The surface covered by this nanobody is a patch of β-strands and neighbouring loops on a fibronectin type-III domain of the human collagen alpha-1(VII) chain. It offers several threonines, a histidine and exposed backbone groups, with arginines in the loops. Every structure and binding outcome described here came from a predictive model, and none was measured.

Target sequence: PVRTVHVTQASSSSVTITWTRVPGATGYRVSWHSAHGPEKSQLVSGEATVAELDGLEPDTEYTVHVRAHVAGVDGPPASVVVRTAPEP

Starting nanobody: QVQLQESGGGLVQPGGSLRLSCAASGSLDNVLVIGWYRQVPGKERELVATISINDVEEFADSARGRFTISRGNAKNTVYLQMNNLKPEDTAVYYCWSMEDNPDGDETWGQGTQVTVSS

Predicted starting complex, target first:
Amino acid sequence: PVRTVHVTQASSSSVTITWTRVPGATGYRVSWHSAHGPEKSQLVSGEATVAELDGLEPDTEYTVHVRAHVAGVDGPPASVVVRTAPEP
Amino acid sequence: QVQLQESGGGLVQPGGSLRLSCAASGSLDNVLVIGWYRQVPGKERELVATISINDVEEFADSARGRFTISRGNAKNTVYLQMNNLKPEDTAVYYCWSMEDNPDGDETWGQGTQVTVSS
């Protein structure tokens, strides 16, 4: 499973995250939600360890989950909490 | 390849302060996050604090408000300032980095002992 997830940059509308590579992963599911919004997700290649999440609300706290897809199964998530910057 | 060297550990009384240093060398262009983990004997390593290449900081709940993380002027040194230390902060502290590198994405230092005791 993914061991850890970190935020590398946060703006008012986007967040960039990175995570530890899982050997044998064929892909990763990156999902995120705020307290009041629906959960969104995207799939990225098993070669990726960085993702940018766009279209976020300003000054809003998000929980981000990353799950490795290994042997046809998504593993347990690793998570990080981040707050987007206020609108400039 | 990234190499990390810690210093600054030692024995301190409860309520005291220590500053840990991590000197990073080697191929630093690919480092995305650098920071500190700690390990109490018999337990897994746990995050203490990290700082990203864009200066985004993260802290474990146990460290928030008591510890700060910063970079030196040349960006190749990272400091952990630990204030109001408690006996439960006793651990080996490891400098750690995450790289955007297909051959390996984490580097660990050898660790420095911090002991908080009367």

Residues are numbered sequentially along each chain, without an antibody numbering scheme. In the starting model, the binder's CDR2 loop lay along target His6 to Gln9, CDR1 touched His6 and Thr18, and CDR3 reached Arg3, His6 and Thr18 to Arg21. Each variant was made from, and compared with, the best design so far, called the parent sequence. Swaps always refer to the binder.

The first variant, p.Ser52Met, replaced a CDR2 serine that rested against target Thr8 and hydrogen-bonded to its backbone. It ranked far worse, and the model could not place the binder with confidence. Methionine lacks the hydroxyl and probably needed more room than the strand allowed.

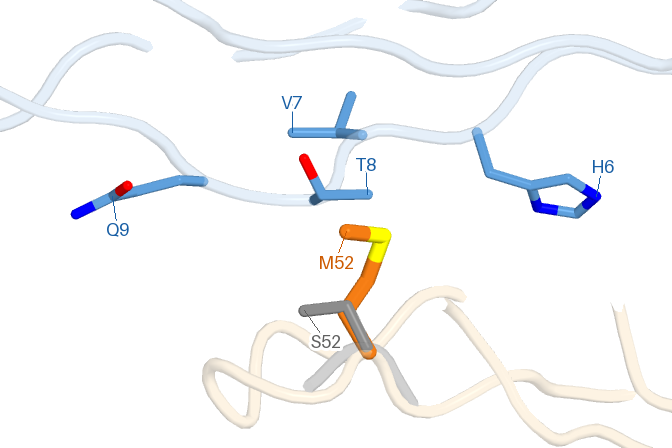
The p.Ser52Met swap overlaid on the parent's pose, with the old side chain gray, the new one orange and target His6 to Gln9 blue. In every panel, a dashed line is a polar contact in that particular model; the discussion ignores those that don't recur across predictions.

In p.Leu32Tyr + p.Glu106Trp, the swaps fell on a CDR1 leucine touching target Thr18 and a CDR3 glutamate that formed a salt bridge with target Arg3 and touched Thr20. Predicted binding was far weaker, with no reliable pose. Lost charge pairing or added bulk could have been responsible.

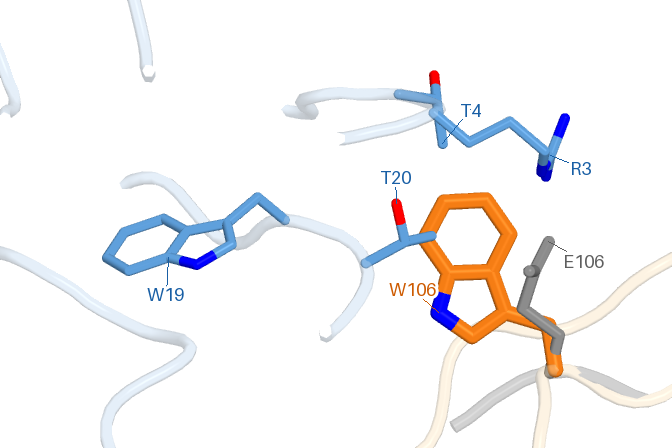
The p.Glu106Trp swap overlaid on the parent's pose, near target Arg3 and Thr20.

With p.Ser52Leu, a branched hydrophobic residue replaced the serine bonded to the backbone of target Thr8. This variant came out far behind in the prediction and had no convincing placement. Like methionine, leucine probably crowded a backbone group to which it could offer no hydrogen bond.

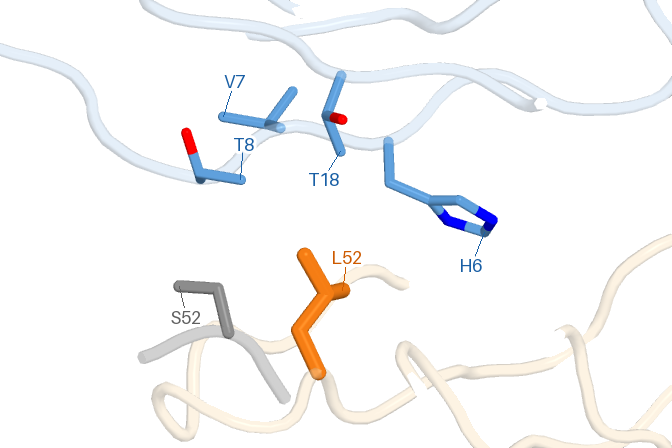
The p.Ser52Leu swap beside target His6, Val7, Thr8 and Thr18.

Next, p.Gly104Asn changed a CDR3 glycine that had no consistent contact with the target. Predicted binding was improved, and this became the parent sequence. The asparagine made no consistent contact either, while binder Asp105 stopped resting on target Thr20. The contacts did not explain the gain, although replacing a flexible glycine may have restricted the loop's shape.

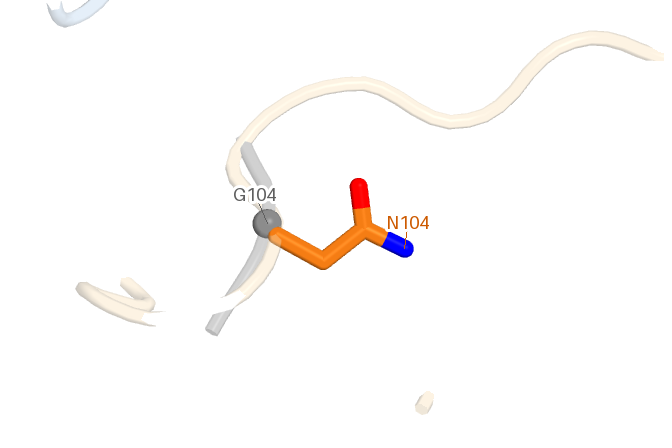
The p.Gly104Asn swap, with no target residue near enough to be drawn.

The variant p.Ser52Tyr + p.Pro102Glu altered the serine at target Thr8 and a CDR3 proline that grazed target Arg21. It ranked far worse, leaving the binder's position uncertain. The glutamate's effect could not be separated, but the result matched the earlier ones for large side chains at position 52.

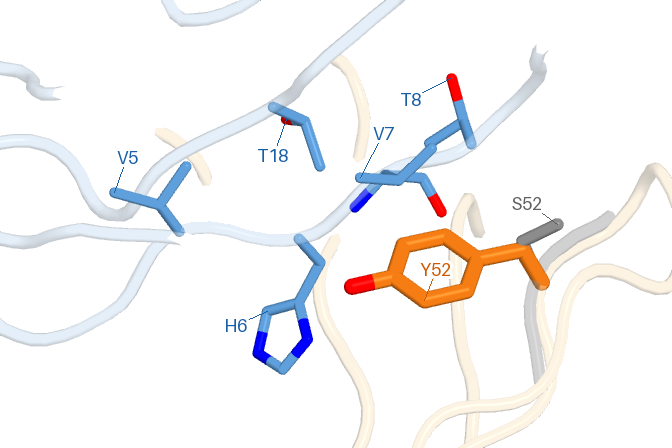
The p.Ser52Tyr swap overlaid on the parent's pose, with target Val5 to Thr8 and Thr18.

In p.Asn54Tyr + p.Trp96Leu, the old CDR2 asparagine had bonded to the backbone of target Thr8 and touched Gln9, while the CDR3 tryptophan had lain against target Thr4 and His6. The pair was predicted to destabilize the complex greatly, and no dependable pose emerged. Losing a backbone hydrogen bond together with a broad aromatic surface may have been too costly.

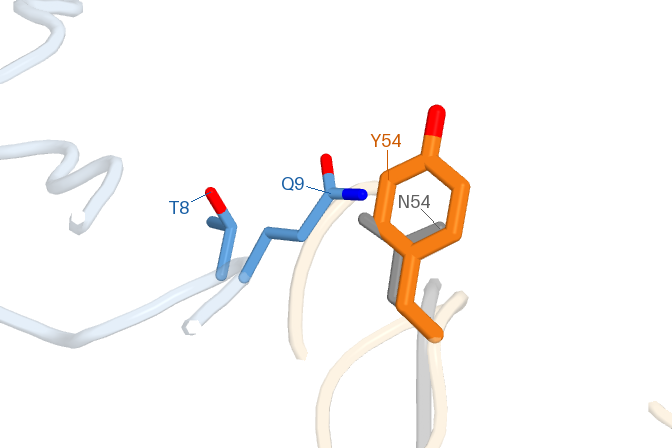
The p.Asn54Tyr swap next to target Thr8 and Gln9.

The swaps p.Val56Trp + p.Glu106Tyr replaced a CDR2 valine nestled against target Val7, Thr8 and Gln9, and the glutamate paired with target Arg3. Predicted binding was sharply reduced, and the model settled on no clear arrangement. Again an aromatic residue had displaced the acid at 106, but crowding by Trp56 was an equally plausible cause.

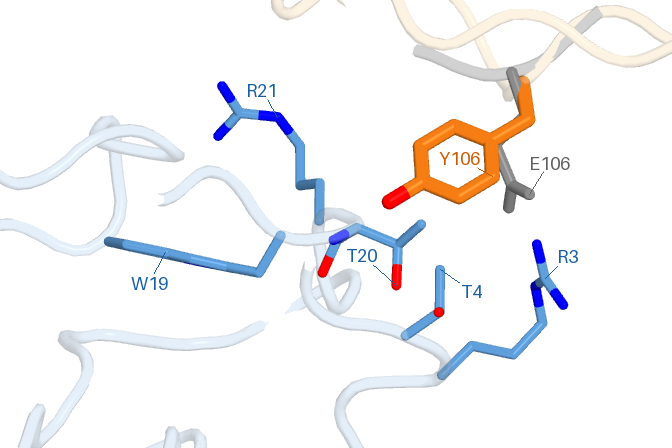
The p.Glu106Tyr swap overlaid on the parent's pose, near target Arg3, Thr20 and Arg21.

The variant p.Asn54Phe + p.Pro102Tyr changed the asparagine bonded to target Thr8 and the proline at the fringe of target Arg21. It came out ahead in the prediction and became the parent sequence. Phe54 lay against target Thr8 and Gln9 without the hydrogen bond. Tyr102 leaned on target Arg21, bonded to it through its own backbone, and also hydrogen-bonded to target Glu47.

Contacts shifted elsewhere in CDR3. Binder Asp103 gained a salt bridge and a backbone-to-backbone hydrogen bond with target Arg21, and binder Asn104 bonded to target Thr18. Meanwhile, binder Met98 left target His6 and Thr18, and binder Asp105 lost its bond to the Arg21 backbone. A closer fit around Arg21 seemed the likely benefit, though this variant alone could not apportion credit.

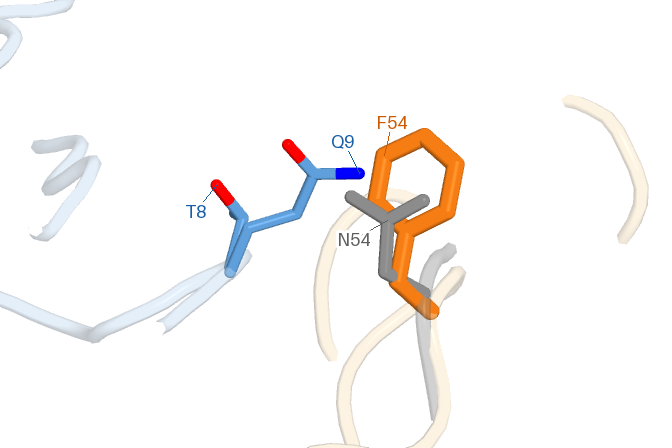
The p.Asn54Phe swap beside target Thr8 and Gln9.

Then p.Phe54Asn put asparagine back in place of the ring lying on target Thr8 and Gln9. Predicted binding was stronger, and the reversion was carried forward. The hydrogen bond to the Thr8 backbone returned, suggesting that it was worth more than aromatic packing. The new parent sequence differed from the p.Gly104Asn variant only by Tyr102, which isolated that swap as beneficial.

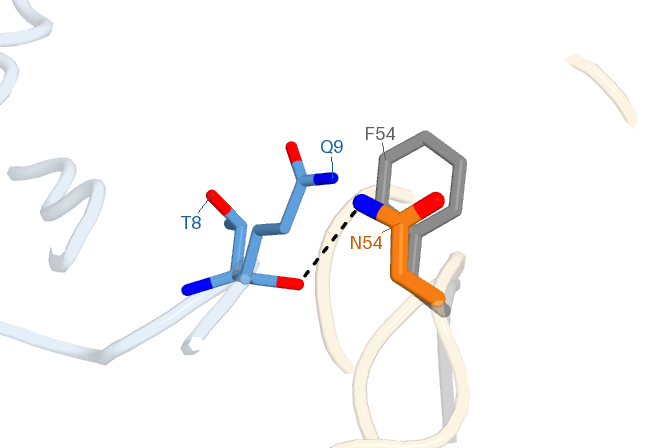
The p.Phe54Asn swap beside target Thr8 and Gln9.

In p.Asn54Ser + p.Met98Gln, the same backbone-bonding asparagine was changed along with a CDR3 methionine touching target Trp19. The variant ranked worse. Ser54 only brushed target Thr8 and Gln9, while Gln98 hydrogen-bonded to target Thr18 and Thr20. Binder Asn104 traded its bond to target Thr18 for one to the Thr49 backbone, and binder Glu106 bonded to target Thr20. The new polar contacts apparently did not repay what was lost.

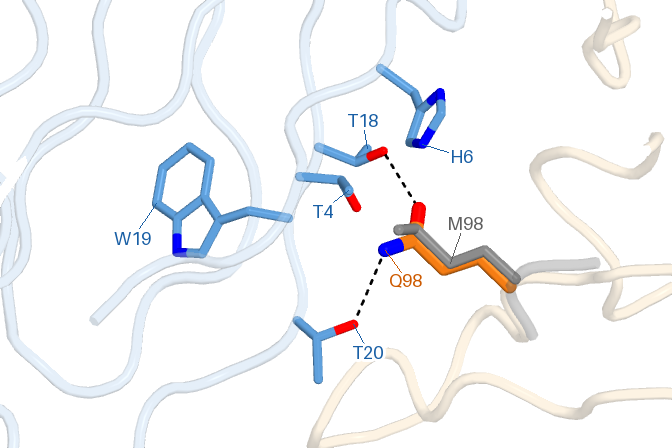
The p.Met98Gln swap among target His6, Thr18, Trp19 and Thr20.

The pair p.Glu58Ile + p.Tyr102Arg replaced a CDR2 glutamate hydrogen-bonded to target His6 and the tyrosine spanning target Arg21 and Glu47. Predicted binding was essentially unchanged, so the parent sequence stayed. Ile58 touched target Val7 and Val82, and Arg102 formed a salt bridge with Glu47 but sat near the like charge of Arg21. Binder Asp103 added packing against Arg21, and binder Glu106 a bond to target Thr20. Gains and penalties may have cancelled.

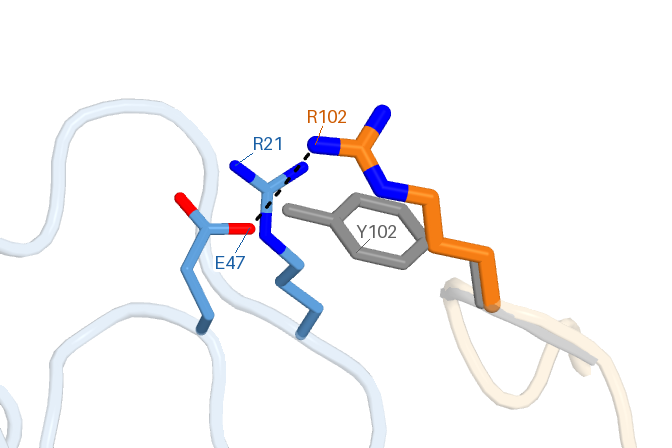
The p.Tyr102Arg swap with target Arg21 and Glu47.

With p.Leu32Ile + p.Met98Leu, the residues touching target Thr18 and Trp19, respectively, were exchanged for other hydrophobic ones. This came out far behind in the prediction. Ile32 still met Thr18, but Leu98 only skimmed target His6, Thr18 and Thr20. Although binder Glu106 gained contact with Thr20, binder Asp103 lost its bonds to target Arg21, and binder Asn104 its bond to Thr18. Altered branching may have disturbed the seating of CDR3, a reminder that similar chemistry does not guarantee a similar fit.

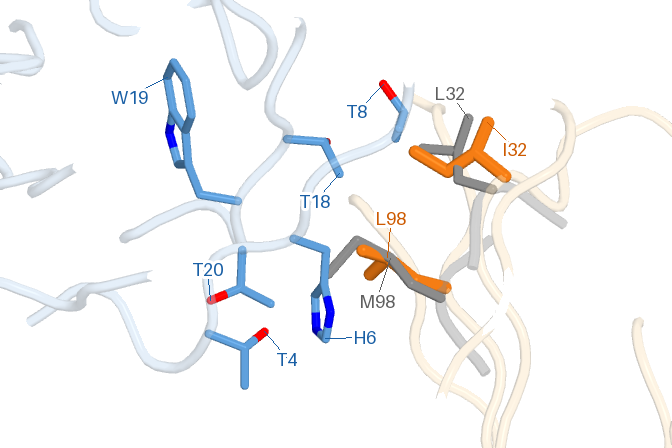
The p.Leu32Ile + p.Met98Leu swaps near target His6, Thr18, Trp19 and Thr20.

The swap p.Glu106Asp shortened the acid paired with target Arg3 by one methylene group. Predicted binding was weaker. The salt bridge survived, so charge alone did not account for the difference; glutamate's longer reach probably gave a better geometry.

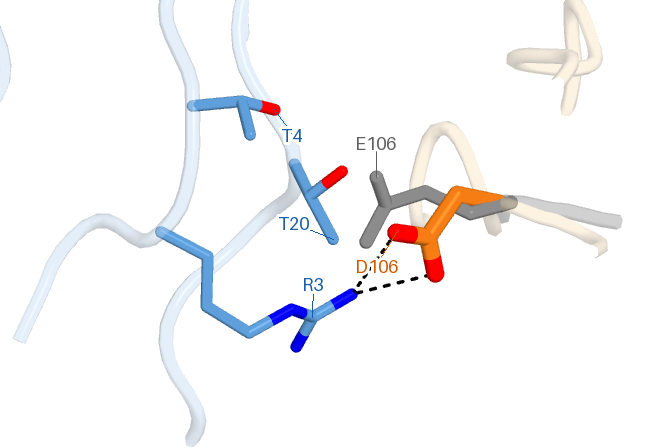
The p.Glu106Asp swap with target Arg3, Thr4 and Thr20.

In p.Leu32Phe, a ring replaced the leucine resting on target Thr18. The variant ranked worse. Phe32 touched target Thr8, Thr18 and Val50, binder Met98 gained contact with Thr18, and binder Asn104 bonded to the backbone of target Thr49. These added contacts did not explain the decline, though leucine's shape may simply have fitted better.

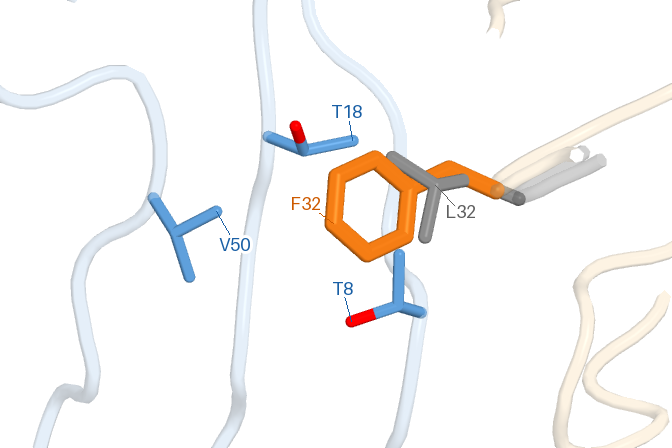
The p.Leu32Phe swap among target Thr8, Thr18 and Val50.

Next, p.Tyr102Trp enlarged the aromatic residue that engaged target Arg21 and Glu47. It came out about level in the prediction and was not kept. Tryptophan preserved the packing and backbone hydrogen bond with Arg21 but lacked the bond to Glu47, which therefore appeared dispensable.

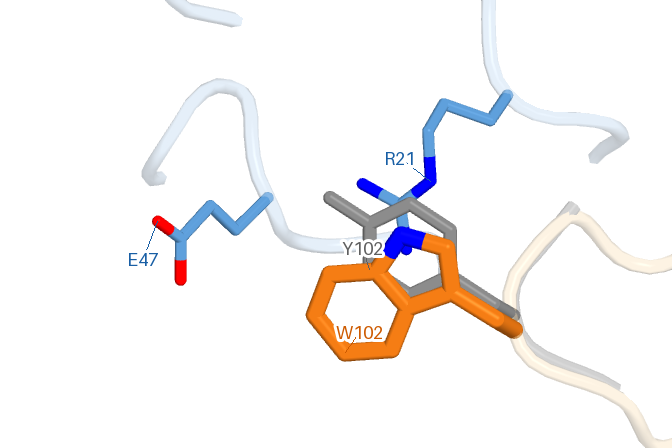
The p.Tyr102Trp swap beside target Arg21 and Glu47.

The variant p.Glu58Asp + p.Asp105Thr changed the glutamate bonded to target His6 and a CDR3 aspartate that by then had no stable target contact. It ranked better and became the parent sequence. Asp58 gave up the His6 bond and merely grazed target Val80, and Thr105 found no regular partner, but binder framework residue Tyr37 gained a hydrogen bond to target Arg3. The benefit may have been indirect, and neither swap could be credited alone.

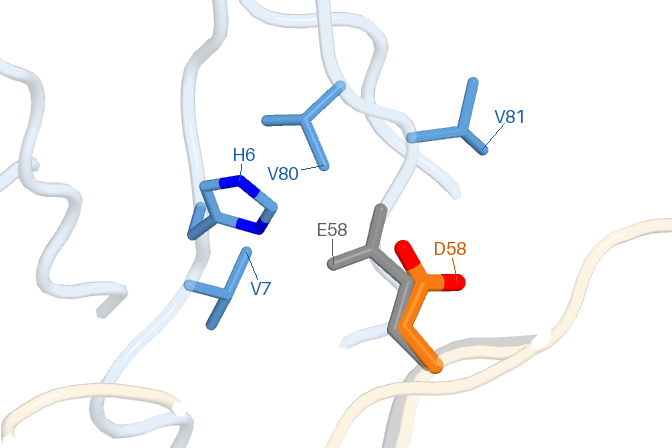
The p.Glu58Asp swap near target His6, Val7, Val80 and Val81.

On this background, p.Tyr102Arg alone replaced the tyrosine contacting target Arg21 and Glu47. Predicted binding was about the same, and the tyrosine stayed. Arg102 made only glancing contact with target Arg21 and Thr49, suggesting that the tyrosine's particular interactions mattered little.

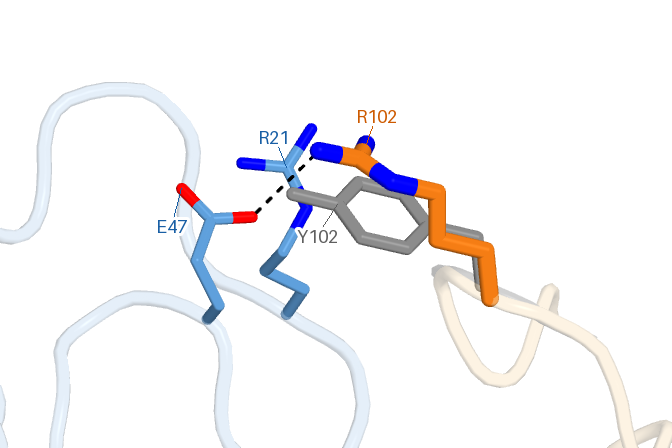
The p.Tyr102Arg swap near target Arg21 and Glu47.

The swap p.Val33Tyr changed a CDR1 valine seated against target His6. It was predicted to destabilize the complex severely, and no trustworthy pose was found. The space beside the histidine was probably too tight for a tyrosine ring.

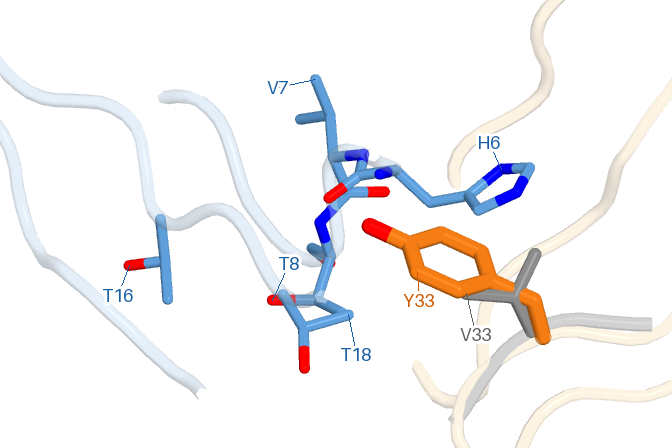
The p.Val33Tyr swap overlaid on the parent's pose, with target His6, Thr8 and Thr18.

In p.Tyr102Asp + p.Asp103Met, both old residues had engaged target Arg21, the tyrosine also reaching Glu47 and the aspartate supplying a salt bridge. The variant ranked about equally and was not adopted. Asp102 scarcely reached target Arg21 and Thr49, while Met103 lay against Arg21 and kept the backbone-to-backbone bond. Main-chain pairing thus seemed more important here than side-chain identity, and the earlier gain at 102 may have owed much to removing proline.

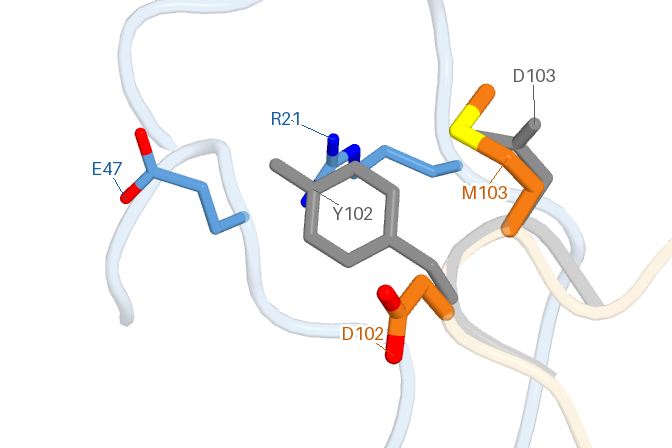
The p.Tyr102Asp + p.Asp103Met swaps with target Arg21 and Glu47.

The best design overall carried p.Glu58Asp + p.Pro102Tyr + p.Gly104Asn + p.Asp105Thr. It ranked far better than the starting nanobody, and its interface was predicted with confidence.

Final sequence: QVQLQESGGGLVQPGGSLRLSCAASGSLDNVLVIGWYRQVPGKERELVATISINDVEDFADSARGRFTISRGNAKNTVYLQMNNLKPEDTAVYYCWSMEDNYDNTETWGQGTQVTVSS

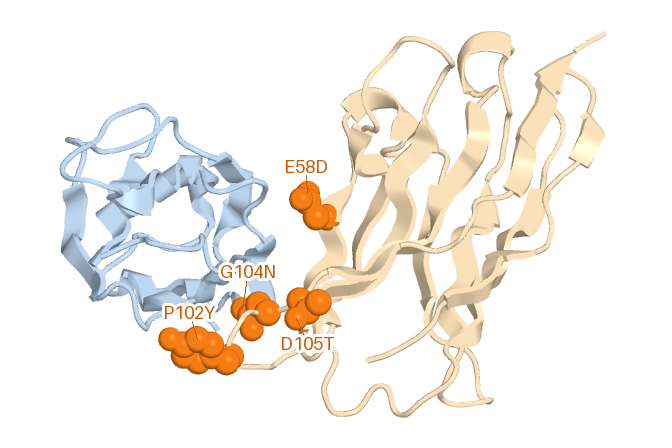
The whole final complex, with the target pale blue, the binder pale orange and the side chains that differ from the start shown as orange spheres.

Along the target strand from His6 to Gln9, the predictions favored compact binder residues: Ser52 and Asn54 to hydrogen-bond with the Thr8 backbone, Val56 alongside them, and Val33 against His6, which binder Trp96 also covered. Binder Leu32 and Met98 supplied hydrophobic contact with target Thr18 and Trp19. At target Arg3, the preferred partner was a full-length glutamate at binder position 106, joined by Tyr37. The evidence for positions 56, 96 and 98 came only from paired swaps.

Around target Arg21, the predictions favored a CDR3 able to pair its backbone at position 103, with considerable freedom at 102 once proline was gone. Binder Asn104, initially without a partner, ended up hydrogen-bonding to target Thr18, Thr49 and the Trp19 backbone, and through its own backbone to Thr20. For predicted binding, the changes to avoid were bulk at 33 or 52, an aromatic ring at 32, loss of the backbone-bonding asparagine at 54, and shortening or removing the acid at 106.